# Side-chain substitutions in a nanobody against a Serratia YdgH/BhsA/McbA-like domain-containing protein

Target, the Serratia YdgH/BhsA/McbA-like domain-containing protein: MTLTRTAALLTLLAALSGCGLMTTTPKPPPPPIAGQAQEVTRAQTFGLEKMTTVSALVHGSPMNVEEAIQKKASASGARYYLIIMNSETVVPGQWYSQAILYR

Starting nanobody, numbered sequentially along the chain: QVQLVESGGGLVQPGGRLRLSCAASGFVSSIGLVQWYRQSPGTERELVAAIIMIDGSVDYGDSVKGRFTISRDNAKTTVYLEMNSLKPEDTATYYCSALTRTGNYWGRGTQVTVSS

Modelled complex:
Amino acid sequence: MTLTRTAALLTLLAALSGCGLMTTTPKPPPPPIAGQAQEVTRAQTFGLEKMTTVSALVHGSPMNVEEAIQKKASASGARYYLIIMNSETVVPGQWYSQAILYR
Amino acid sequence: QVQLVESGGGLVQPGGRLRLSCAASGFVSSIGLVQWYRQSPGTERELVAAIIMIDGSVDYGDSVKGRFTISRDNAKTTVYLEMNSLKPEDTATYYCSALTRTGNYWGRGTQVTVSS
């Protein structure tokens, strides 16, 4: 009985350990474009050097705040950016975005 | 997983001043944007002030610009609203909200009453 309970517990723990298969597989970022920062996914950031984090708060649509982020990233000399927040605030039609910039 | 507690409201005469505090606890490092908004019974909520926590950039509603100042402490756990030259129209319940990756959070509010 004791060995059977131990085996069942180890099997259950092994099944729960499957969460490691949900980690992001690294992917190459796109080729750089001069003067234009490009959005990347988290999978594309693993070999990139982090510069800084930027934010934007604009009235309009999600695309307006994403444009503001892209412009800030390009102006900072970043090649890539990862958007980590992109949400409407408590003010209807006002959008907040935050992105990590990469060289 | 952020909790917010507003304080500092009260009764004040026209032309007076108050300082509101919004104390954040829990996963405070996730907070990107803090806003003060206000609401009186039967009205829509009105943006008062906003602060971007990462760089300290601020914005204000038109009705309070020049009279109110939003700021934060060095630890970025408390956001303040300094209210000067208060008017009867400023009477409302004042709420702070925090926008994070996991959602928007707000407190119970604090009452500000401006009356002679």
């Amino acid at each position: 009985m004791t060995l059977t309970r131990t085996a069942a517990l180890l099997t259950l723990l092994a099944a729960l350990s499957g969460c490691g298969l949900m980690t992001t597989t690294p992917k190459p970022p796109p080729p750089p474009i001069a003067g234009q920062a490009q959005e990347v996914t988290r999978a594309q950031t693993f070999g990139l050097e982090k510069m800084t984090t930027v934010s934007a708060l604009v009235h309009g649509s999600p695309m307006n705040v994403e444009e503001a982020i892209q412009k800030k990233a390009s102006a900072s000399g970043a090649r890539y950016y990862l958007i980590i927040m992109n949400s409407e605030t408590v003010v209807p039609g006002q959008w907040y975005s935050q992105a990590i910039l990469y060289r | 997983q952020v909790q917010l507690v507003e304080s500092g409201g009260g009764l004040v005469q026209p032309g007076g001043r108050l300082r509101l505090s919004c104390a954040a606890s829990g996963f405070v490092s996730s907070i990107g944007l803090v806003q003060w908004y206000r609401q009186s019974p039967g009205t829509e909520r009105e943006l008062v002030a906003a602060i971007i926590m990462i760089d300290g950039s601020v914005d204000y509603g038109d009705s309070v610009k020049g009279r109110f100042t939003i700021s934060r402490d060095n630890a970025k756990t408390t956001v303040y609203l300094e209210m000067n030259s208060l008017k009867p129209e400023d009477t409302a319940t004042y709420y702070c909200s925090a926008l994070t990756r996991t959602g928007n959070y707000w407190g119970r509010g604090t009452q500000v009453t401006v009356s002679s």

Nothing here rests on measurement, as every structure and outcome is a computed prediction.

1. The first mutant carried S30Q in CDR1, where the binder's Ser30 only grazed target Met85. Once S30Q was introduced, the nanobody was predicted to bind neither more tightly nor more weakly. Gln30 found no lasting contact, so its extra length probably went unused. The starting design remained the parent sequence, meaning the best design so far, on which each mutant was built.

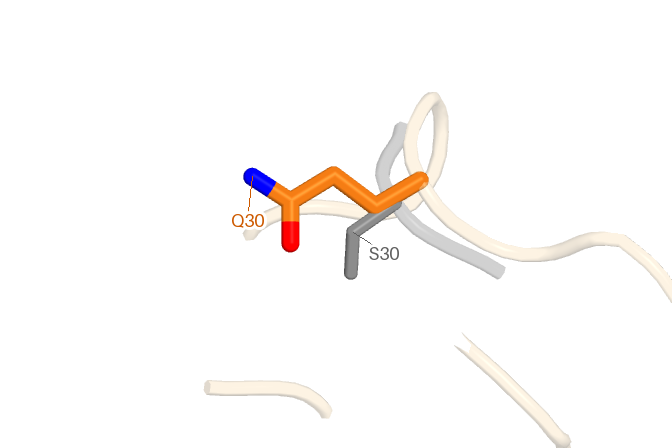
S30Q is shown with no target residue near enough to draw, in the close-up colours of gray for the old side chain, orange for the new and blue for the target. These views use one predicted model apiece and draw its polar contacts as dashes; the discussion ignores those that don't recur across predictions.

2. This mutant combined S97A and L99Q in CDR3. Ser97 had brushed target Val90, while Leu99 lay against target Ser87, Thr89 and Tyr96. The pair was predicted to leave the binder far less able to bind and was discarded. No reliable bound arrangement emerged. Replacing a hydrophobic contact with a polar amide was a plausible cause, but the two substitutions were not separated.

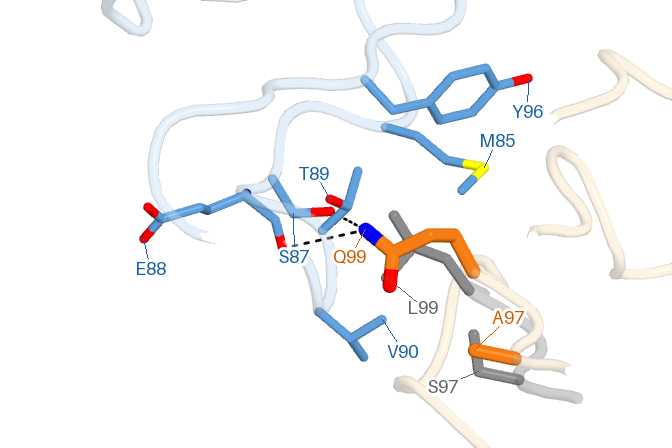
S97A and L99Q are shown with target Ser87, Thr89, Val90 and Tyr96.

3. L33H replaced a CDR1 leucine that rested on target Leu57, Thr89 and Tyr96. Modelled in complex with the target, the mutant was seemingly a much weaker binder, and it was dropped. It could not be placed on the target with confidence. The polar imidazole ring probably suited this largely hydrophobic patch poorly.

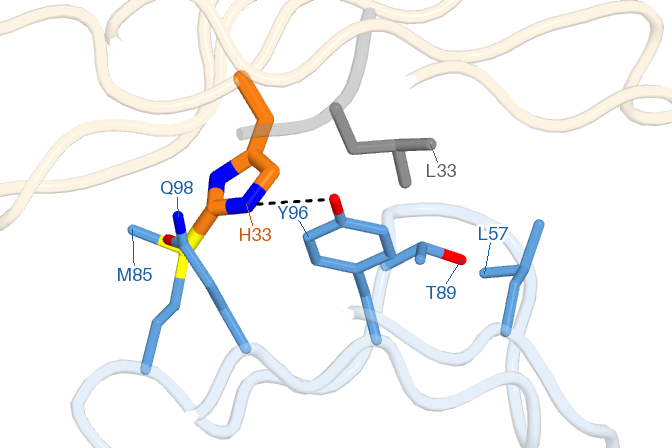
L33H is shown with target Leu57, Met85, Thr89, Tyr96 and Gln98.

4. S30N and I52D were made together. Ser30 had grazed target Met85, and Ile52 in CDR2 had leaned on target Ser55 and Tyr96. The pair probably left the binder holding the target more tightly, according to the prediction, and both entered the parent sequence. Asp52 stayed against Tyr96 and formed hydrogen bonds to it and Ser55, while binder Ile54 gained contact with target Gln98. Asn30 had no steady partner. A carboxylate suits hydroxyl-bearing neighbours, which made Asp52 the likelier contributor, although neither substitution was tested alone.

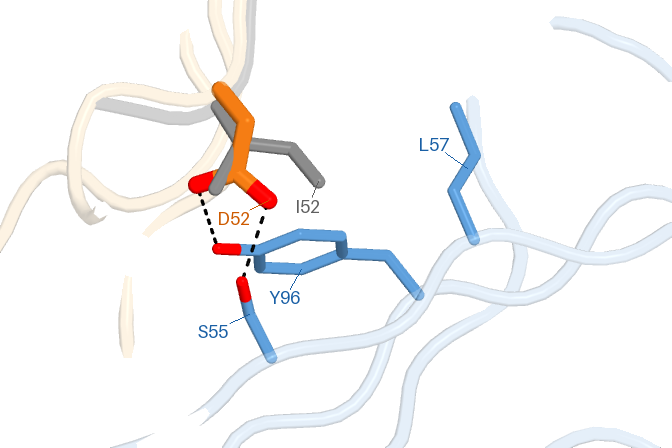
I52D is shown with target Ser55, Leu57 and Tyr96.

5. L33K changed the leucine lying on target Leu57, Thr89 and Tyr96. Once it was introduced, the nanobody became a far weaker binder in the model, and Leu33 was retained. The complex had no well-defined arrangement. Burying a charge without a counter-charge is costly, which may explain why lysine fared so badly here.

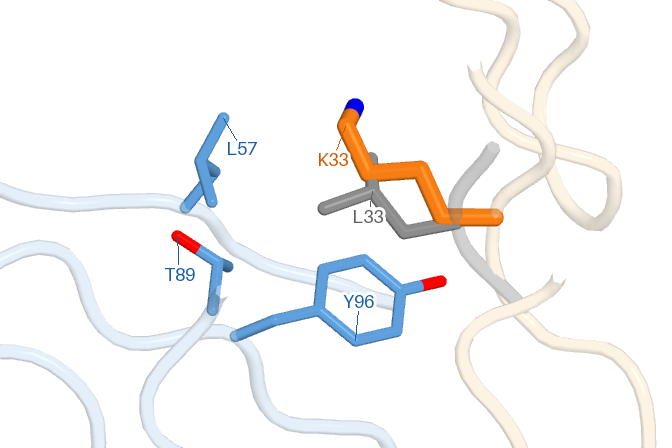
L33K is shown with target Leu57, Thr89 and Tyr96.

6. Q35L replaced a CDR1 glutamine that touched target Thr89 and Val90 and hydrogen-bonded to the target's Gln94 and Val90 backbone. The mutant was expected to be about as able to bind as the parent sequence, which stayed unchanged. Leu35 kept only the Thr89 contact, and binder Leu33 and Leu99 lost theirs with that residue. However, binder Arg45 gained a hydrogen bond to the Val90 backbone, and binder Ser97 and Trp106 settled against Val90. These gains apparently offset the losses.

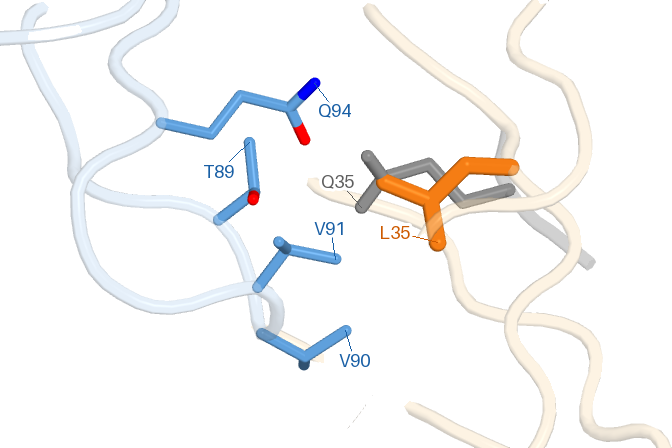
Q35L is shown with target Thr89, Val90, Val91 and Gln94.

7. L33I exchanged the leucine on target Leu57, Thr89 and Tyr96 for its isomer. Modelled with the target, this mutant appeared to be a weaker binder and was not kept. Ile33 reached Leu57 and Tyr96 but not Thr89. Binder Gln35 lost both its packing and its hydrogen bond with target Val90, although binder Arg45 gained a bond to that residue's backbone. Shape seemed to matter alongside hydrophobicity, since isoleucine branches closer to the main chain.

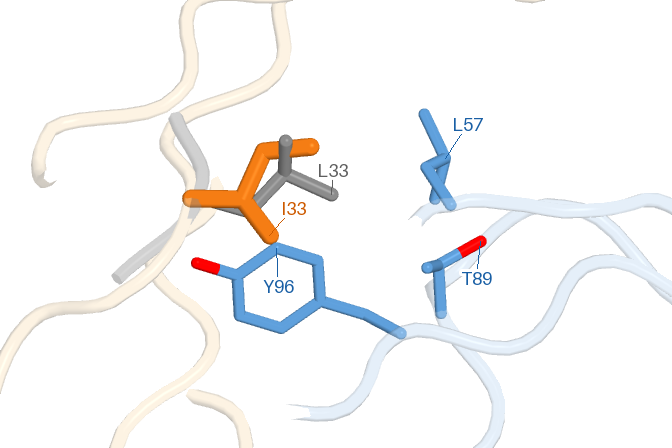
L33I is shown with target Leu57, Thr89 and Tyr96.

8. D55W altered a CDR2 aspartate that made only glancing contact with target Ser55. The prediction was that D55W left the binder binding much less tightly, so it was rejected. Trp55 lay against target Val54 and Ser55, and these added contacts did not explain the loss. Perhaps the loop needed a small or charged residue to hold its shape.

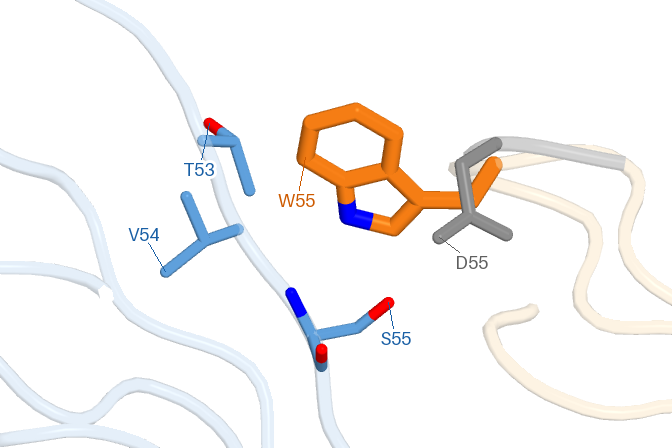
D55W is shown with target Thr53, Val54 and Ser55.

9. I54Y changed the neighbouring CDR2 isoleucine, which sat against target Ser55 and Gln98. With I54Y in place, predicted binding became far weaker, and the parent sequence stood. Tyr54 touched target Thr53 instead of those partners. Its long, rigid side chain probably could not fit where the aliphatic one had been.

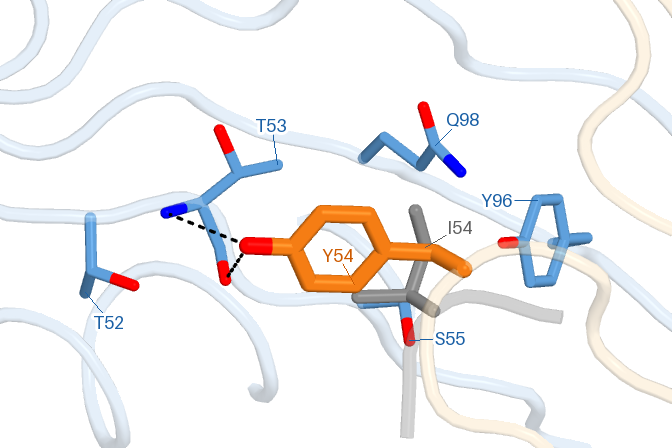
I54Y is shown with target Thr53, Ser55, Tyr96 and Gln98.

10. L33F put an aromatic ring in place of the leucine contacting target Leu57, Thr89 and Tyr96. The substitution was computed to leave the binder better able to bind, and it joined the parent sequence. Phe33 kept the same partners. Binder Arg101 shifted from target Met85 to Ile84, and binder Gln35 lost its hydrogen bond to target Gln94. A broad, nonpolar ring plausibly covered the patch more fully, without the polarity of histidine, the charge of lysine or the early branch of isoleucine.

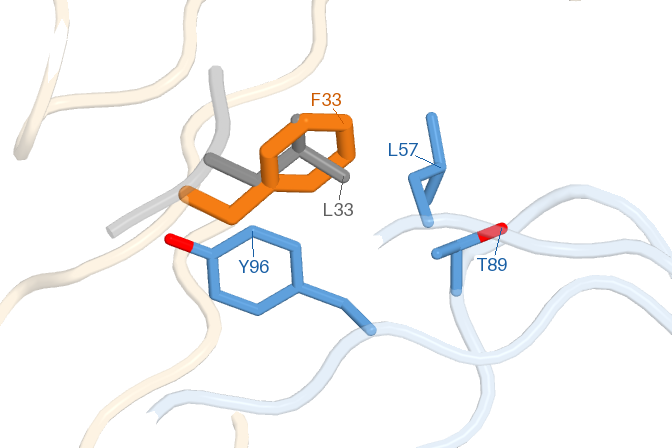
L33F is shown with target Leu57, Thr89 and Tyr96.

11. R101F replaced a CDR3 arginine that lay along target Ile84. In the modelled complex, the mutant seemed a much weaker binder, and it was set aside. Phe101 still met Ile84, and binder Trp106 gained contact with target Val90, so the contacts offered no explanation. Arginine's charge or flexibility may have mattered.

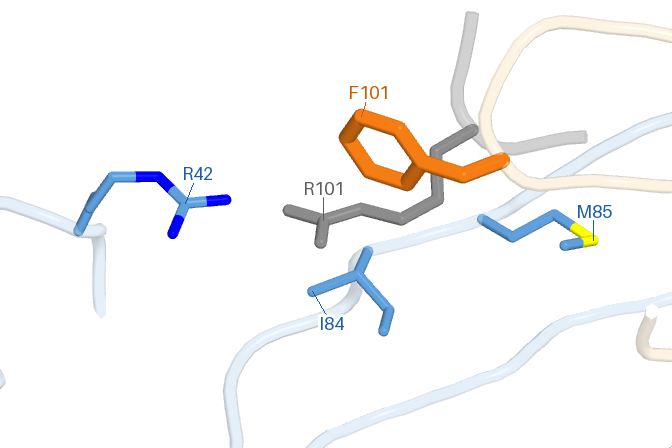
R101F is shown with target Arg42, Ile84 and Met85.

12. G32H added a side chain to a CDR1 glycine whose backbone hydrogen-bonded to target Tyr96. By prediction, G32H left the binder holding the target far less tightly, and Gly32 stayed. No dependable binding geometry was found. The close backbone approach probably left little room for a side chain, or required a conformation that glycine adopts most easily.

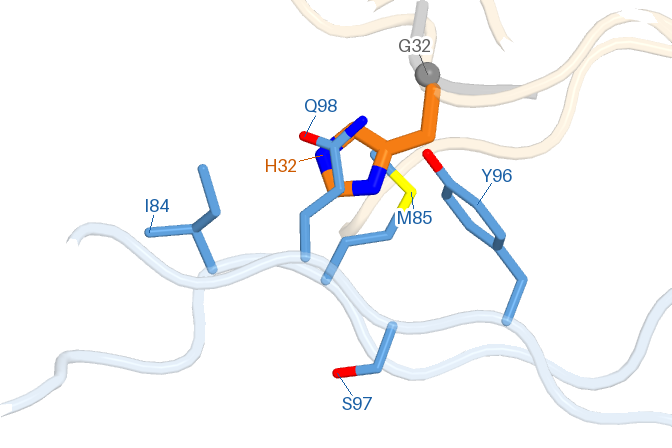
G32H is laid onto the earlier design's pose, with target Ile84, Met85, Tyr96 and Gln98.

13. I54L moved the branch point of binder Ile54, which in the current parent sequence touched target Thr53 and Gln98. Once I54L was introduced, the nanobody became a tighter binder in the prediction, and the substitution was carried forward. Leu54 spread across target Thr53, Val54, Ser55 and Gln98, and binder Arg101 regained target Met85. Branching farther from the backbone seemingly let leucine follow the target strand better than isoleucine or the rigid tyrosine had.

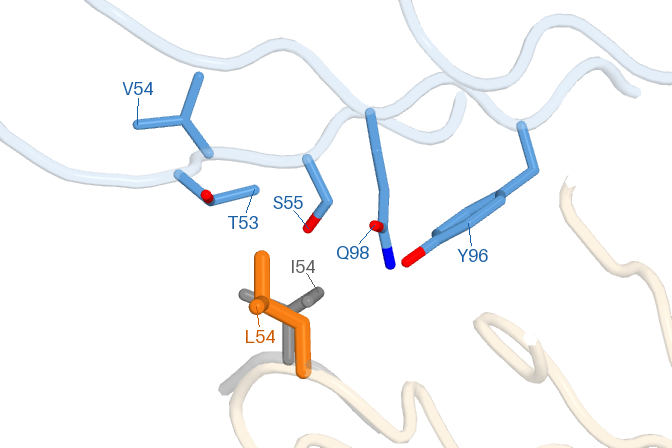
I54L is shown with target Thr53, Val54, Ser55 and Gln98.

14. S97G removed the CDR3 side chain that lightly brushed target Val90. The mutant was predicted to be roughly as able to bind as before, and the parent sequence kept Ser97. Gly97 made no persistent contact, suggesting that the serine had contributed little to the interface.

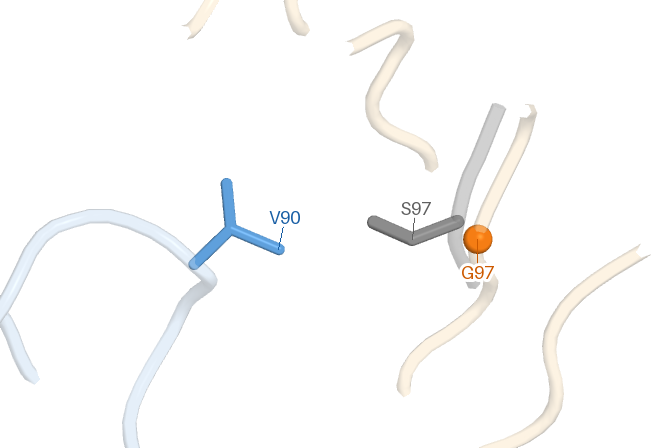
S97G is shown with target Val90.

15. G32I placed a branched hydrophobic residue at the glycine whose backbone bonded to target Tyr96. Modelled with the target, the mutant appeared to bind far more weakly and was discarded. Its position on the target remained uncertain. Since histidine and isoleucine differ chemically yet fared alike, crowding or backbone strain was the likely common cause.

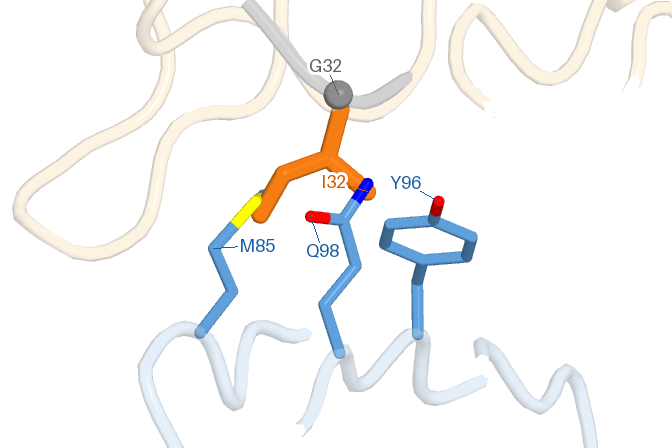
G32I is laid onto the earlier design's pose, with target Met85, Tyr96 and Gln98.

16. R101W replaced the arginine that now rested on target Ile84 and Met85. The computed result was that R101W left the binder binding much less tightly, so Arg101 remained. Trp101 retained those partners, leaving the loss unexplained by contacts. Together with R101F, this suggested that an aromatic ring could not stand in for a flexible chain with a charged tip.

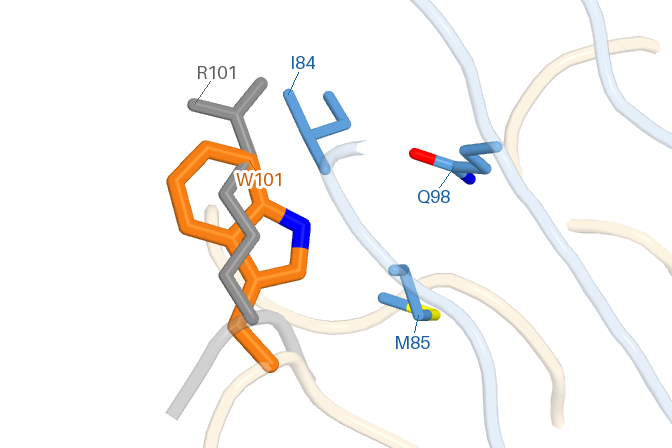
R101W is shown with target Ile84, Met85 and Gln98.

17. L54V shortened the CDR2 leucine that spanned target Thr53, Val54, Ser55 and Gln98. Once it was introduced, the nanobody became a weaker binder in the model, and Leu54 was kept. The new valine lost contact with target Val54 while holding the others. Being shorter and, like isoleucine, branched near the backbone, it probably lacked leucine's reach.

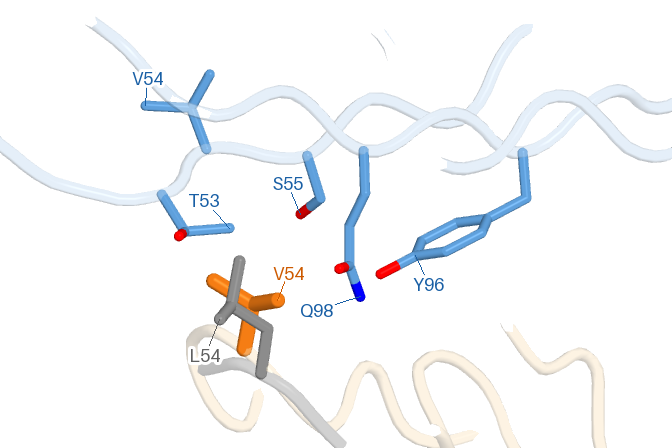
L54V is shown with target Thr53, Val54, Ser55 and Gln98.

The best design overall was mutant 13, which carried S30N, L33F, I52D and I54L: QVQLVESGGGLVQPGGRLRLSCAASGFVSNIGFVQWYRQSPGTERELVAAIDMLDGSVDYGDSVKGRFTISRDNAKTTVYLEMNSLKPEDTATYYCSALTRTGNYWGRGTQVTVSS

It was predicted to bind far better than the starting nanobody, and its interface was modelled with confidence.

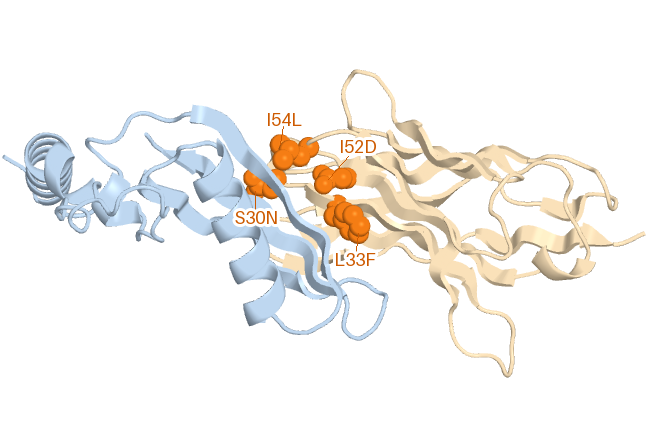
The whole final complex is shown with the target in pale blue, the binder in pale orange and the side chains changed by S30N, L33F, I52D and I54L as orange spheres.

The predictions favored a binder that fitted closely around Tyr96 on the target's strands. At binder position 33, they favored a broad nonpolar ring over target Leu57, Thr89 and Tyr96. Beside it they favored glycine at 32, whose backbone bonded to Tyr96. In CDR2, leucine suited position 54 best among the residues tried. Aspartate at 52 offered hydrogen bonds to target Ser55 and Tyr96, and leucine at 99 supplied nonpolar packing from CDR3, although the evidence for each came from paired substitutions. Arginine was preferred at 101, against target Ile84 and Met85.

Binder Gln35, Tyr37, Arg45 and Leu47 held the target loop from Thr89 to Val91. Of these, only position 35 was varied, and it tolerated leucine. The single substitutions at binder positions 30 and 97 also made little difference. The predictions disfavored bulky side chains at 32, polar or charged residues at 33, branching near the backbone at 33 or 54, and the aromatic residues tried at 54, 55 and 101.